# Interface changes in a minibinder against a DUF305 protein

The target was a DUF305 domain-containing protein from Pseudomonadota, possibly represented here by only one of its domains.

Target sequence: MKFSLFLGAMLWCCTATVSAQHAGHHGATAPPASFIASSDRPYASLADDAMAIMDDGMRRAPTTGDPAHDFMSMMIPHHQGAIDMAKAILVHSNDRELRNLAQGIIVEQQNEINVMRAWLQRYQAAHGARADSTNADTRKDSHATH

Starting binder, a 68-residue minibinder: MSAKEKETKHFLREILEKRKKAGETPSDEELREIAELAASGFGFSPSDPDYDEFIEELLEIAEEVFSS

Co-folded model of the target and the binder:
């Protein structure tokens, strides 16, 4: 602020100072290989694992640049994270309202994942069919046998 | 046994032990619903070829928890 008159001095800045040593640029911890809902671990640790797995899945989600595809592709791992958090609270709480809510989350979000996967399968078939009409060689009219 | 099957079994045992400690006695129908919920939460589907066998394995865990 008030020392702007030193602006032109010395900027021999070769220091890449790097301070930015990139530290903290990442959650340095790789996500766990799988989510394990165990009451032996604090809820906060389970929630951190669920979030780490979700974030990794969302970052790796395939993209095509089509917003509809990219939304569906990313929302699958996002929903899995909500399911994993619901599992985490189910191993830590016996409150009946919370239990009913968490169980509902698991069922509803898994159903939504199934819908999103089916949508992505149709998307892929439609794009594969346009790209490769010879794919129609799967002739099915062959049989009339019963 | 796959890692998902082990995780599903562990999860089911955890939530059933908690209900038992709370004095709950779920019916056989409720235990099947809970087992199917646990399987669903790990991505198992009724269309999987071994689904019914896996559900029976989960019901064996439920029986172990509530048979004491």
């Amino acid at each position: 602020m008030k020392f702007s008159l030193f602006l032109g001095a010395m900027l021999w800045c070769c220091t890449a100072t790097v301070s930015a040593q990139h530290a903290g640029h990442h959650g340095a911890t790789a996500p766990p290989a799988s989510f394990i809902a165990s009451s032996d671990r604090p809820y906060a640790s389970l929630a951190d694992d669920a979030m780490a797995i979700m974030d990794d899945g969302m970052r790796r989600a395939p993209t095509t640049g089509d917003p509809a595809h990219d939304f569906m592709s990313m929302m699958i791992p996002h929903h899995q994270g909500a399911i994993d958090m619901a599992k985490a609270i189910l191993v830590h709480s016996n409150d009946r309202e919370l239990r009913n809510l968490a169980q509902g989350i698991i069922v509803e979000q898994q159903n939504e994942i199934n819908v999103m996967r089916a949508w992505l399968q149709r998307y892929q078939a439609a794009h594969g069919a346009r790209a490769d009409s010879t794919n129609a060689d799967t002739r099915k009219d062959s049989h009339a046998t019963h | 046994m796959s890692a998902k099957e082990k995780e599903t079994k562990h999860f089911l045992r955890e939530i059933l032990e908690k209900r038992k400690k709370a004095g709950e006695t779920p019916s056989d129908e409720e235990l099947r619903e809970i087992a199917e919920l646990a399987a669903s939460g790990f991505g198992f589907s009724p269309s999987d070829p071994d689904y019914d066998e896996f559900i029976e394995e989960l019901l064996e865990i439920a029986e172990e928890v509530f048979s004491s």

The site comprised the target's helical residues between Gln80 and Asn114, together with loop residues Ser34 to Ser39, Ser93 and Asn94. The binder faced it with helix 1, helix 2 and the loop connecting them. All structures and binding effects described here came from computation, not from measurement. Each design was made from the running best and compared with it.

## The connecting loop and the adjoining helices

For Glu24 to Arg, in the binder's loop, the predicted binding outlook was strongly negative. Glu24 had formed a salt bridge with target Arg99, whereas the variant could not be placed reliably on the target. Turning an attractive pair of charges into a repulsive one was the likely cause.

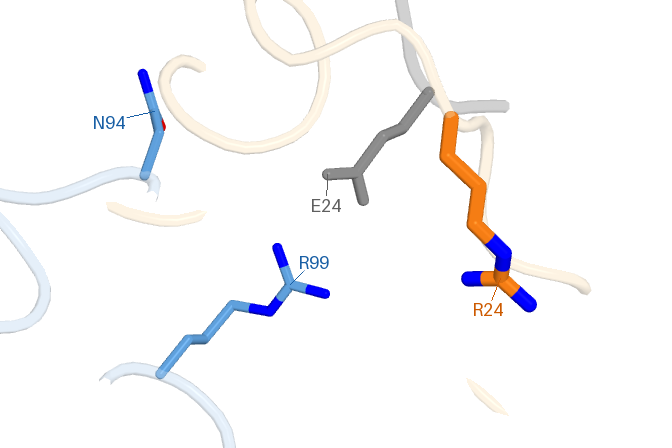
Glu24 to Arg near target Asn94 and Arg99, with the old side chain in gray, the new one in orange and target residues in blue. Dashes in these pictures mark polar contacts in a single prediction; the description keeps to bonds found in a majority of the models.

Modeling suggested that, upon changing Glu14 to Ser in helix 1, the binder lost affinity. The glutamate had hydrogen-bonded to target Ser38 and Ser39, including the Ser39 backbone, and rested against Ser38 and Val91. Serine kept only the Val91 contact, probably being too short to reach the target's loop.

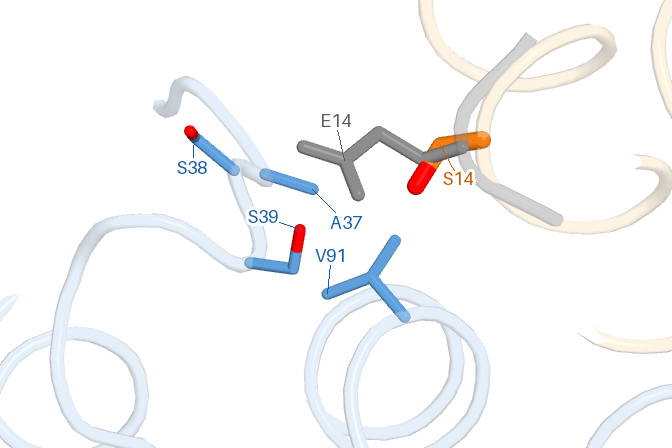
Glu14 to Ser beside target Ser38, Ser39 and Val91.

Glu14 to Arg, combined with Phe42 to Leu in helix 2, appeared to impair predicted binding severely. No dependable bound arrangement emerged. Arginine could not accept hydrogen bonds as glutamate had, and leucine replaced a ring that lay against target Lys87, but the effects of the two changes could not be separated.

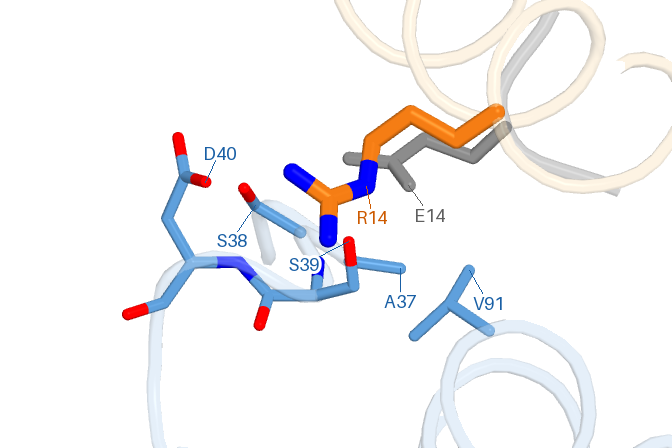
Glu14 to Arg near target Ser38, Ser39, Asp40 and Val91, with the variant laid onto the earlier design's pose.

The design with Ser40 to Leu and Gly41 to Leu, both in helix 2, was predicted to fall far below the running best. Ser40 had only grazed target Gln110, and the Gly41 backbone had hydrogen-bonded to target Lys87. The variant's position on the target was uncertain. Crowding where helix 2 approached the target was plausible, although neither leucine was tested alone.

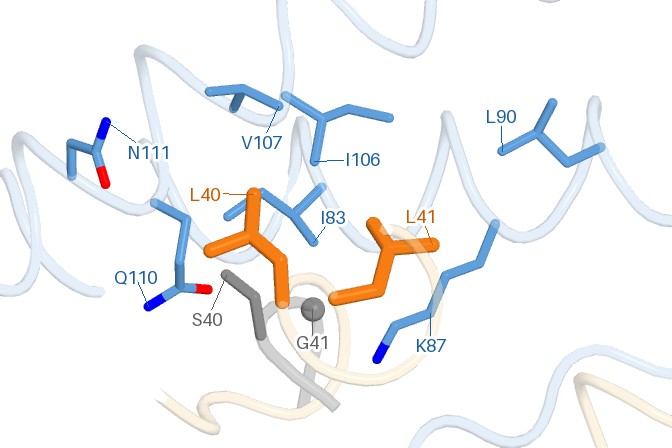
Ser40 to Leu and Gly41 to Leu among target Ile83, Lys87, Ile106, Val107 and Gln110.

For Lys18 to Arg in helix 1 with Ser40 to Tyr, the computed binding outlook was positive. Arg18 preserved the lysine's hydrogen bond to the backbone of target Val91 and its packing against Val91, His92 and Asn94, while adding Ser93. Tyr40 lay across target Val107, Gln110 and Asn111 and hydrogen-bonded to Asn111 and Asn114, a surface suited to a ring with a polar tip. Either change could have supplied the gain, and both were carried forward.

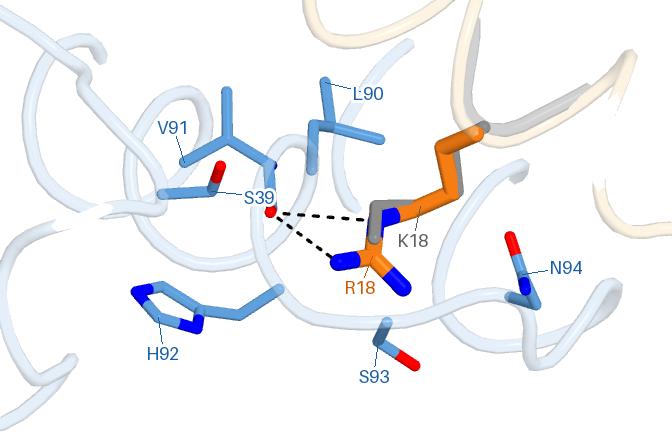
Lys18 to Arg beside target Val91, His92, Ser93 and Asn94.

## Polar contacts of the loop and helix 1

Upon changing Glu24 to Lys, the binder lost much of its modeled affinity. The salt bridge to target Arg99 gave way to no lasting contact, and binder Leu37 separated from target Val107. As with arginine, a positive charge seemed poorly suited to a position facing Arg99.

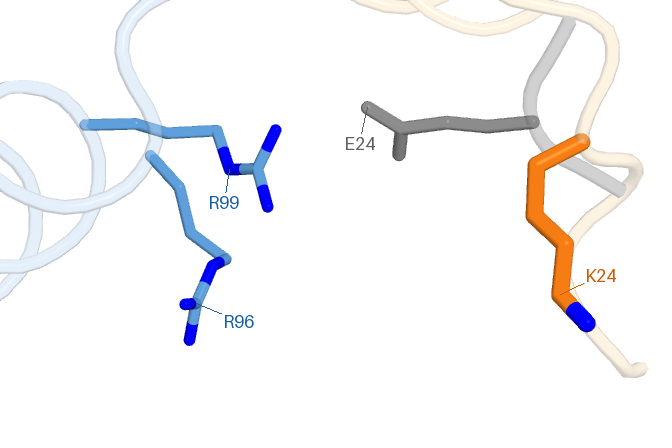
Glu24 to Lys near target Arg96 and Arg99.

Glu14 to Thr appeared to weaken predicted binding. Like serine, threonine touched target Val91 but gave up the contacts with Ser38 and Ser39. Binder Arg18 gained a hydrogen bond to the backbone of target His92, which apparently did not compensate.

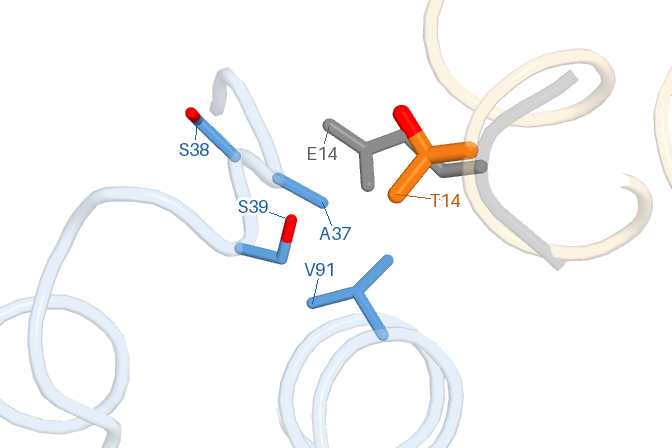
Glu14 to Thr beside target Ser38, Ser39 and Val91.

The Arg19 to His variant, altered in helix 1, was predicted to underperform the running best. Arg19 had packed against target Arg99, despite their like charges, and hydrogen-bonded to target Gln103. Histidine kept only the packing. Binder Arg18 meanwhile traded packing against target Asn94 for hydrogen bonds to that residue and the His92 backbone.

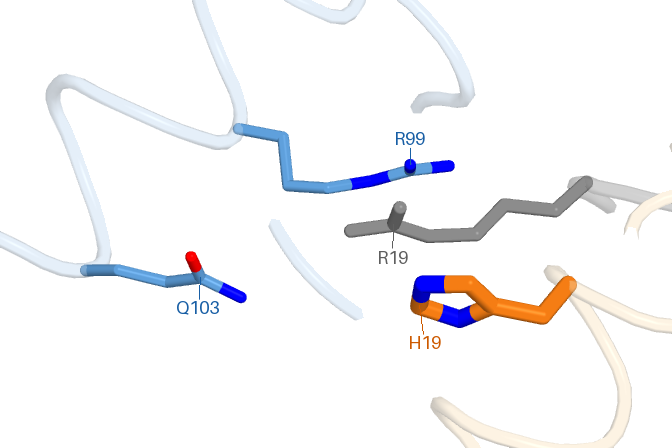
Arg19 to His beside target Arg99 and Gln103.

For Arg19 to Gln, the modeled binding outlook was negative. Glutamine also stayed against target Arg99 without bonding to Gln103. Removing the like-charge pairing thus brought no net benefit, suggesting that arginine's reach and shape outweighed any repulsion.

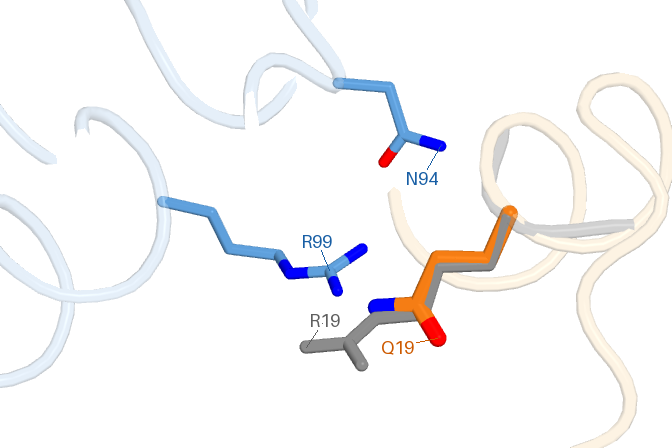
Arg19 to Gln near target Asn94 and Arg99, with the old binder laid onto the new pose.

Modeling suggested that, with Glu14 to Met and Arg19 to Tyr together, the binder lost affinity. Methionine, long but nonpolar, retained only target Val91. Tyrosine maintained both the Arg99 packing and the Gln103 hydrogen bond, and binder Arg18 added bonds to target Asn94 and the His92 backbone. The lost serine contacts offered one explanation, but a cost from tyrosine could not be excluded.

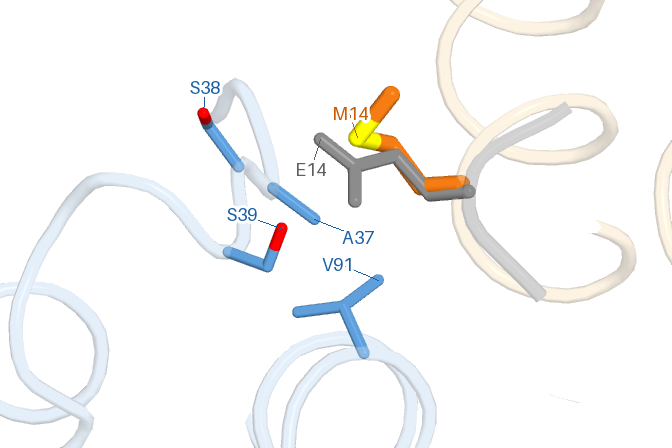
Glu14 to Met beside target Ser38, Ser39 and Val91.

## The surface from target Lys87 to Gln103

Phe42 to Asp appeared to improve predicted binding. The ring's packing against target Lys87 was replaced by a salt bridge, suggesting that this lysine was better met by an opposite charge. The gain came although binder Leu37 lost target Val107 and the Gly41 backbone lost its bond to Lys87. Asp42 joined Arg18 and Tyr40 in the running best.

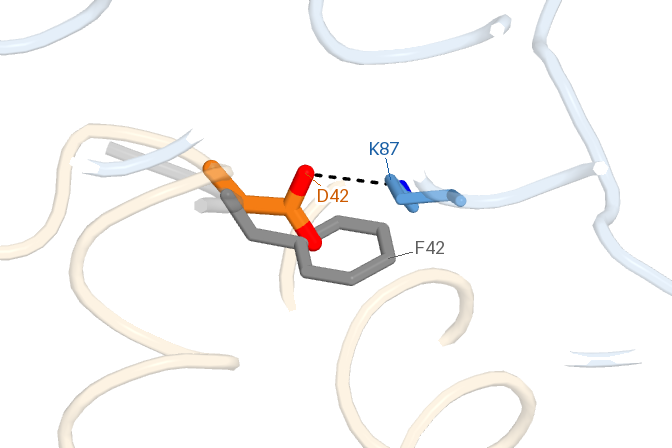
Phe42 to Asp beside target Lys87.

The design combining Phe11 to Val in helix 1 with Leu37 to His in helix 2 was predicted to bind far more weakly than the running best. Phe11 had covered target Lys87, Leu90 and Val91, whereas valine touched only Ala37. His37 met target Val107 instead of the leucine's partners, Gln103 and Ile106. Binder His10, Glu14 and Arg19 also lost contacts, though Glu7 gained one with target Ile36. Reduced hydrophobic packing probably unsettled the interface, with each change's share unresolved.

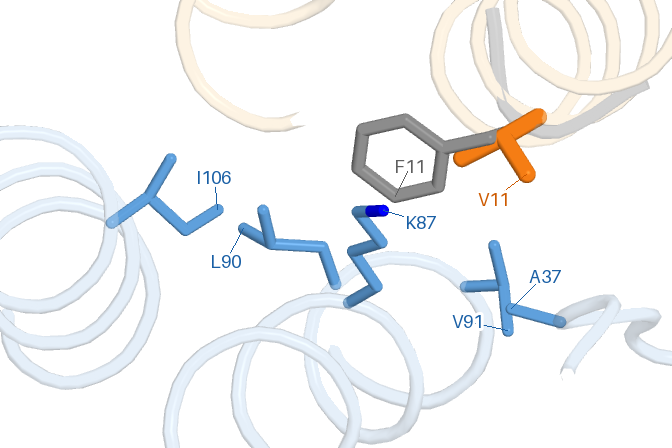
Phe11 to Val among target Ala37, Lys87, Leu90 and Val91.

For Arg18 to Tyr, the predicted binding outlook was negative. Tyrosine packed along target Val91 to Asn94 and bonded to the backbones of His92 and Ser93 instead of Val91. Elsewhere, binder His10 and Phe11 gained contacts with target Ala37, but Phe11 left Leu90, His10 left Ser38, and Glu14 lost its Ser38 hydrogen bond. The ring may have fitted locally at the expense of the rest of helix 1.

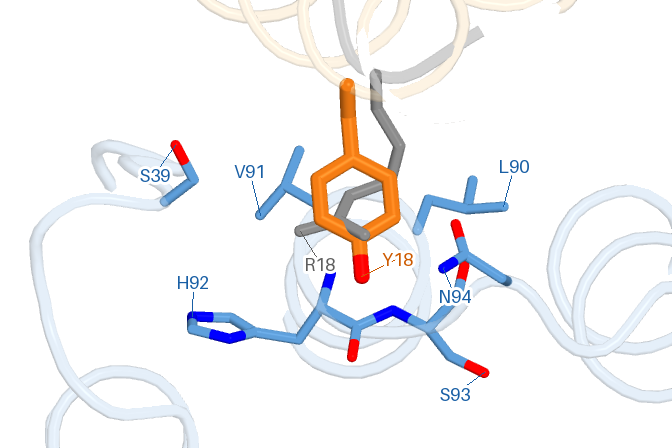
Arg18 to Tyr beside target Val91, His92, Ser93 and Asn94.

Upon changing Glu24 to Asp, the binder retained about the same modeled affinity. The shorter acid still formed the salt bridge with target Arg99, so charge seemed to matter more than length. Small shifts elsewhere included loss of the bond from binder Arg19 to target Gln103, indicating that this bond was not always essential. Glu24 remained in the running best.

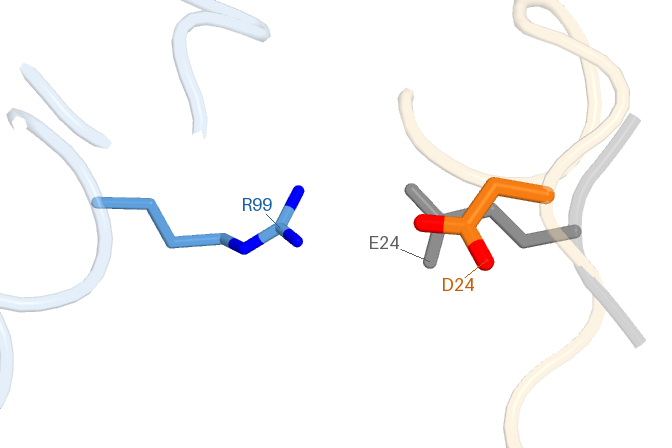
Glu24 to Asp beside target Arg99.

Arg19 to Tyr, paired with Gly43 to Ala in the loop after helix 2, appeared to impair predicted binding. Tyrosine again kept the contacts with target Arg99 and Gln103, while alanine, like glycine, made only glancing contact around target Gln110. Binder Arg18 gained backbone hydrogen bonds, whereas Glu14 lost its bond to target Ser38 and His10 left Ile36. The contacts did not clearly explain the decline or assign it to either change.

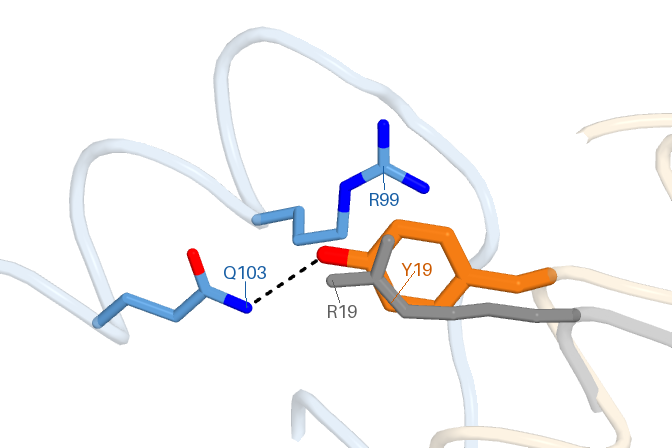
Arg19 to Tyr beside target Arg99 and Gln103.

The Phe11 to Met variant was predicted to underperform the running best by a wide margin. Methionine touched target Ala37 and Lys87 but left Leu90 and Val91. Binder Glu14 also lost its packing against target Ser39 and came near the like-charged target Asp40. This single change suggested that a flexible hydrophobic chain could not stand in for the broad aromatic ring.

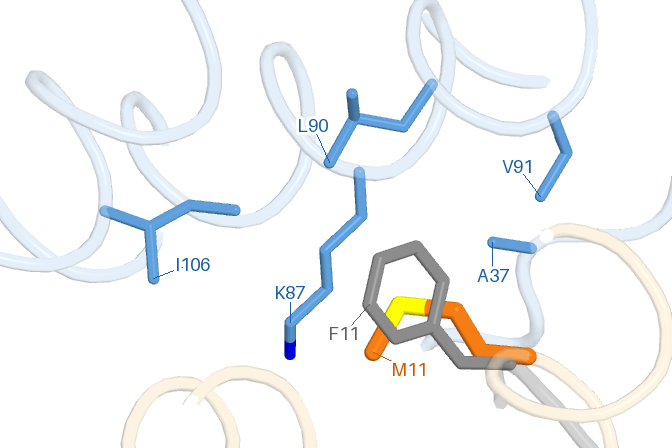
Phe11 to Met among target Ala37, Lys87, Leu90 and Val91.

For Arg18 to Glu, the computed binding outlook was negative. Glutamate touched only target Asn94, losing Val91 and His92, and binder Glu14 lost its bond to target Ser38. A carboxylate cannot donate a hydrogen bond to a backbone carbonyl, which probably explained the loss of the Val91 bond.

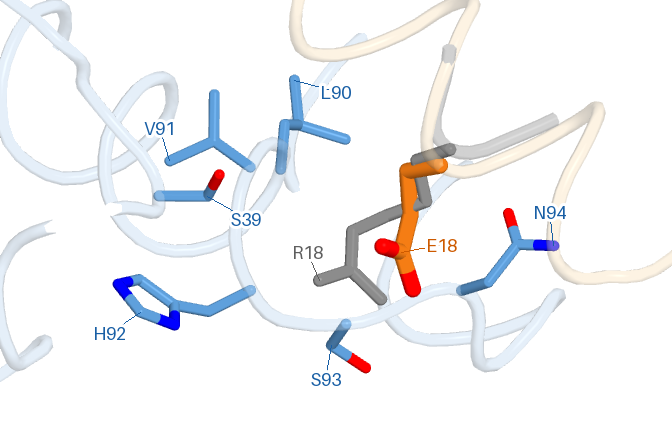
Arg18 to Glu near target Val91, His92, Ser93 and Asn94.

## Helix 2 opposite target Ile106

Modeling suggested that, upon changing Gly41 to Ala, the binder gained affinity. Glycine had only brushed target Ile83, Ile106 and Gln110, whereas alanine packed against Lys87 and Ile106. Its methyl group probably filled a small gap, and alanine also generally favors helices more than glycine does. Ala41 was carried forward.

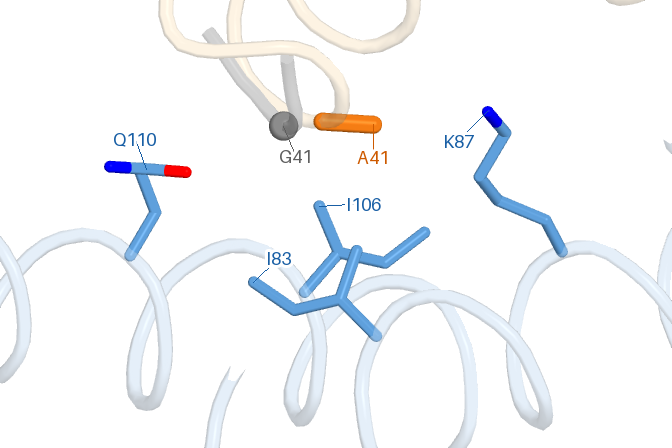
Gly41 to Ala among target Ile83, Lys87, Ile106 and Gln110.

Ala41 to Ile appeared to reduce predicted binding sharply. Isoleucine kept target Ile106 but lost Lys87. Nearby, binder Leu37 left Ile106 and Tyr40 lost its bond to target Asn114, while Glu7 shifted from target Ser34 to Phe35. The branched side chain was probably too large for the gap, consistent with the earlier design containing Leu41.

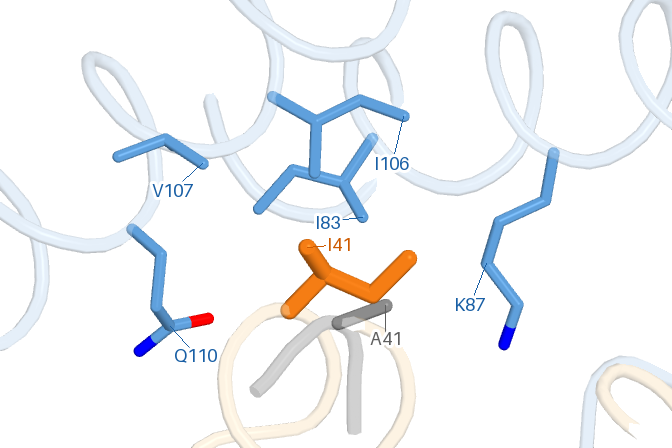
Ala41 to Ile among target Ile83, Lys87, Ile106, Val107 and Gln110.

## The interface as a whole

The best design overall carried Lys18 to Arg, Ser40 to Tyr, Gly41 to Ala and Phe42 to Asp. It was predicted to bind far better than the starting binder, and its interface was modeled with confidence.

Final sequence: MSAKEKETKHFLREILERRKKAGETPSDEELREIAELAAYADGFSPSDPDYDEFIEELLEIAEEVFSS

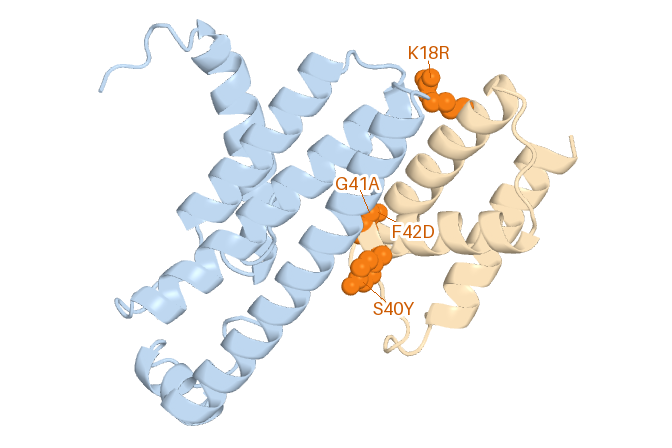
The final complex, with the target in pale blue, the binder in pale orange and side chains differing from the start as orange spheres.

On binder helix 1, the predictions favored an aromatic Phe11 over target Lys87, Leu90 and Val91, and a long hydrogen-bond acceptor, Glu14, toward the target's serine loop. They also favored Arg18, donating a bond to the target's Val91 backbone, and Arg19 beside target Arg99 and Gln103. Binder Glu7, His10 and Ile15 contributed contacts but were never varied.

In the loop and helix 2, the predictions favored acids opposite the target's basic residues: Glu or Asp at binder position 24 for Arg99, and Asp42 for Lys87. Position 41 suited a small methyl group. Leu37 supplied packing against target Gln103 and Ile106, and Tyr40 combined packing with hydrogen bonds to target Asn111 and Asn114, although neither position was changed in isolation.

The predictions weighed most heavily against a positive charge at binder position 24, loss of the ring at 11 and bulky side chains at 41. They also disfavored short or nonpolar residues at 14, tyrosine or an acid at 18, and histidine or glutamine at 19.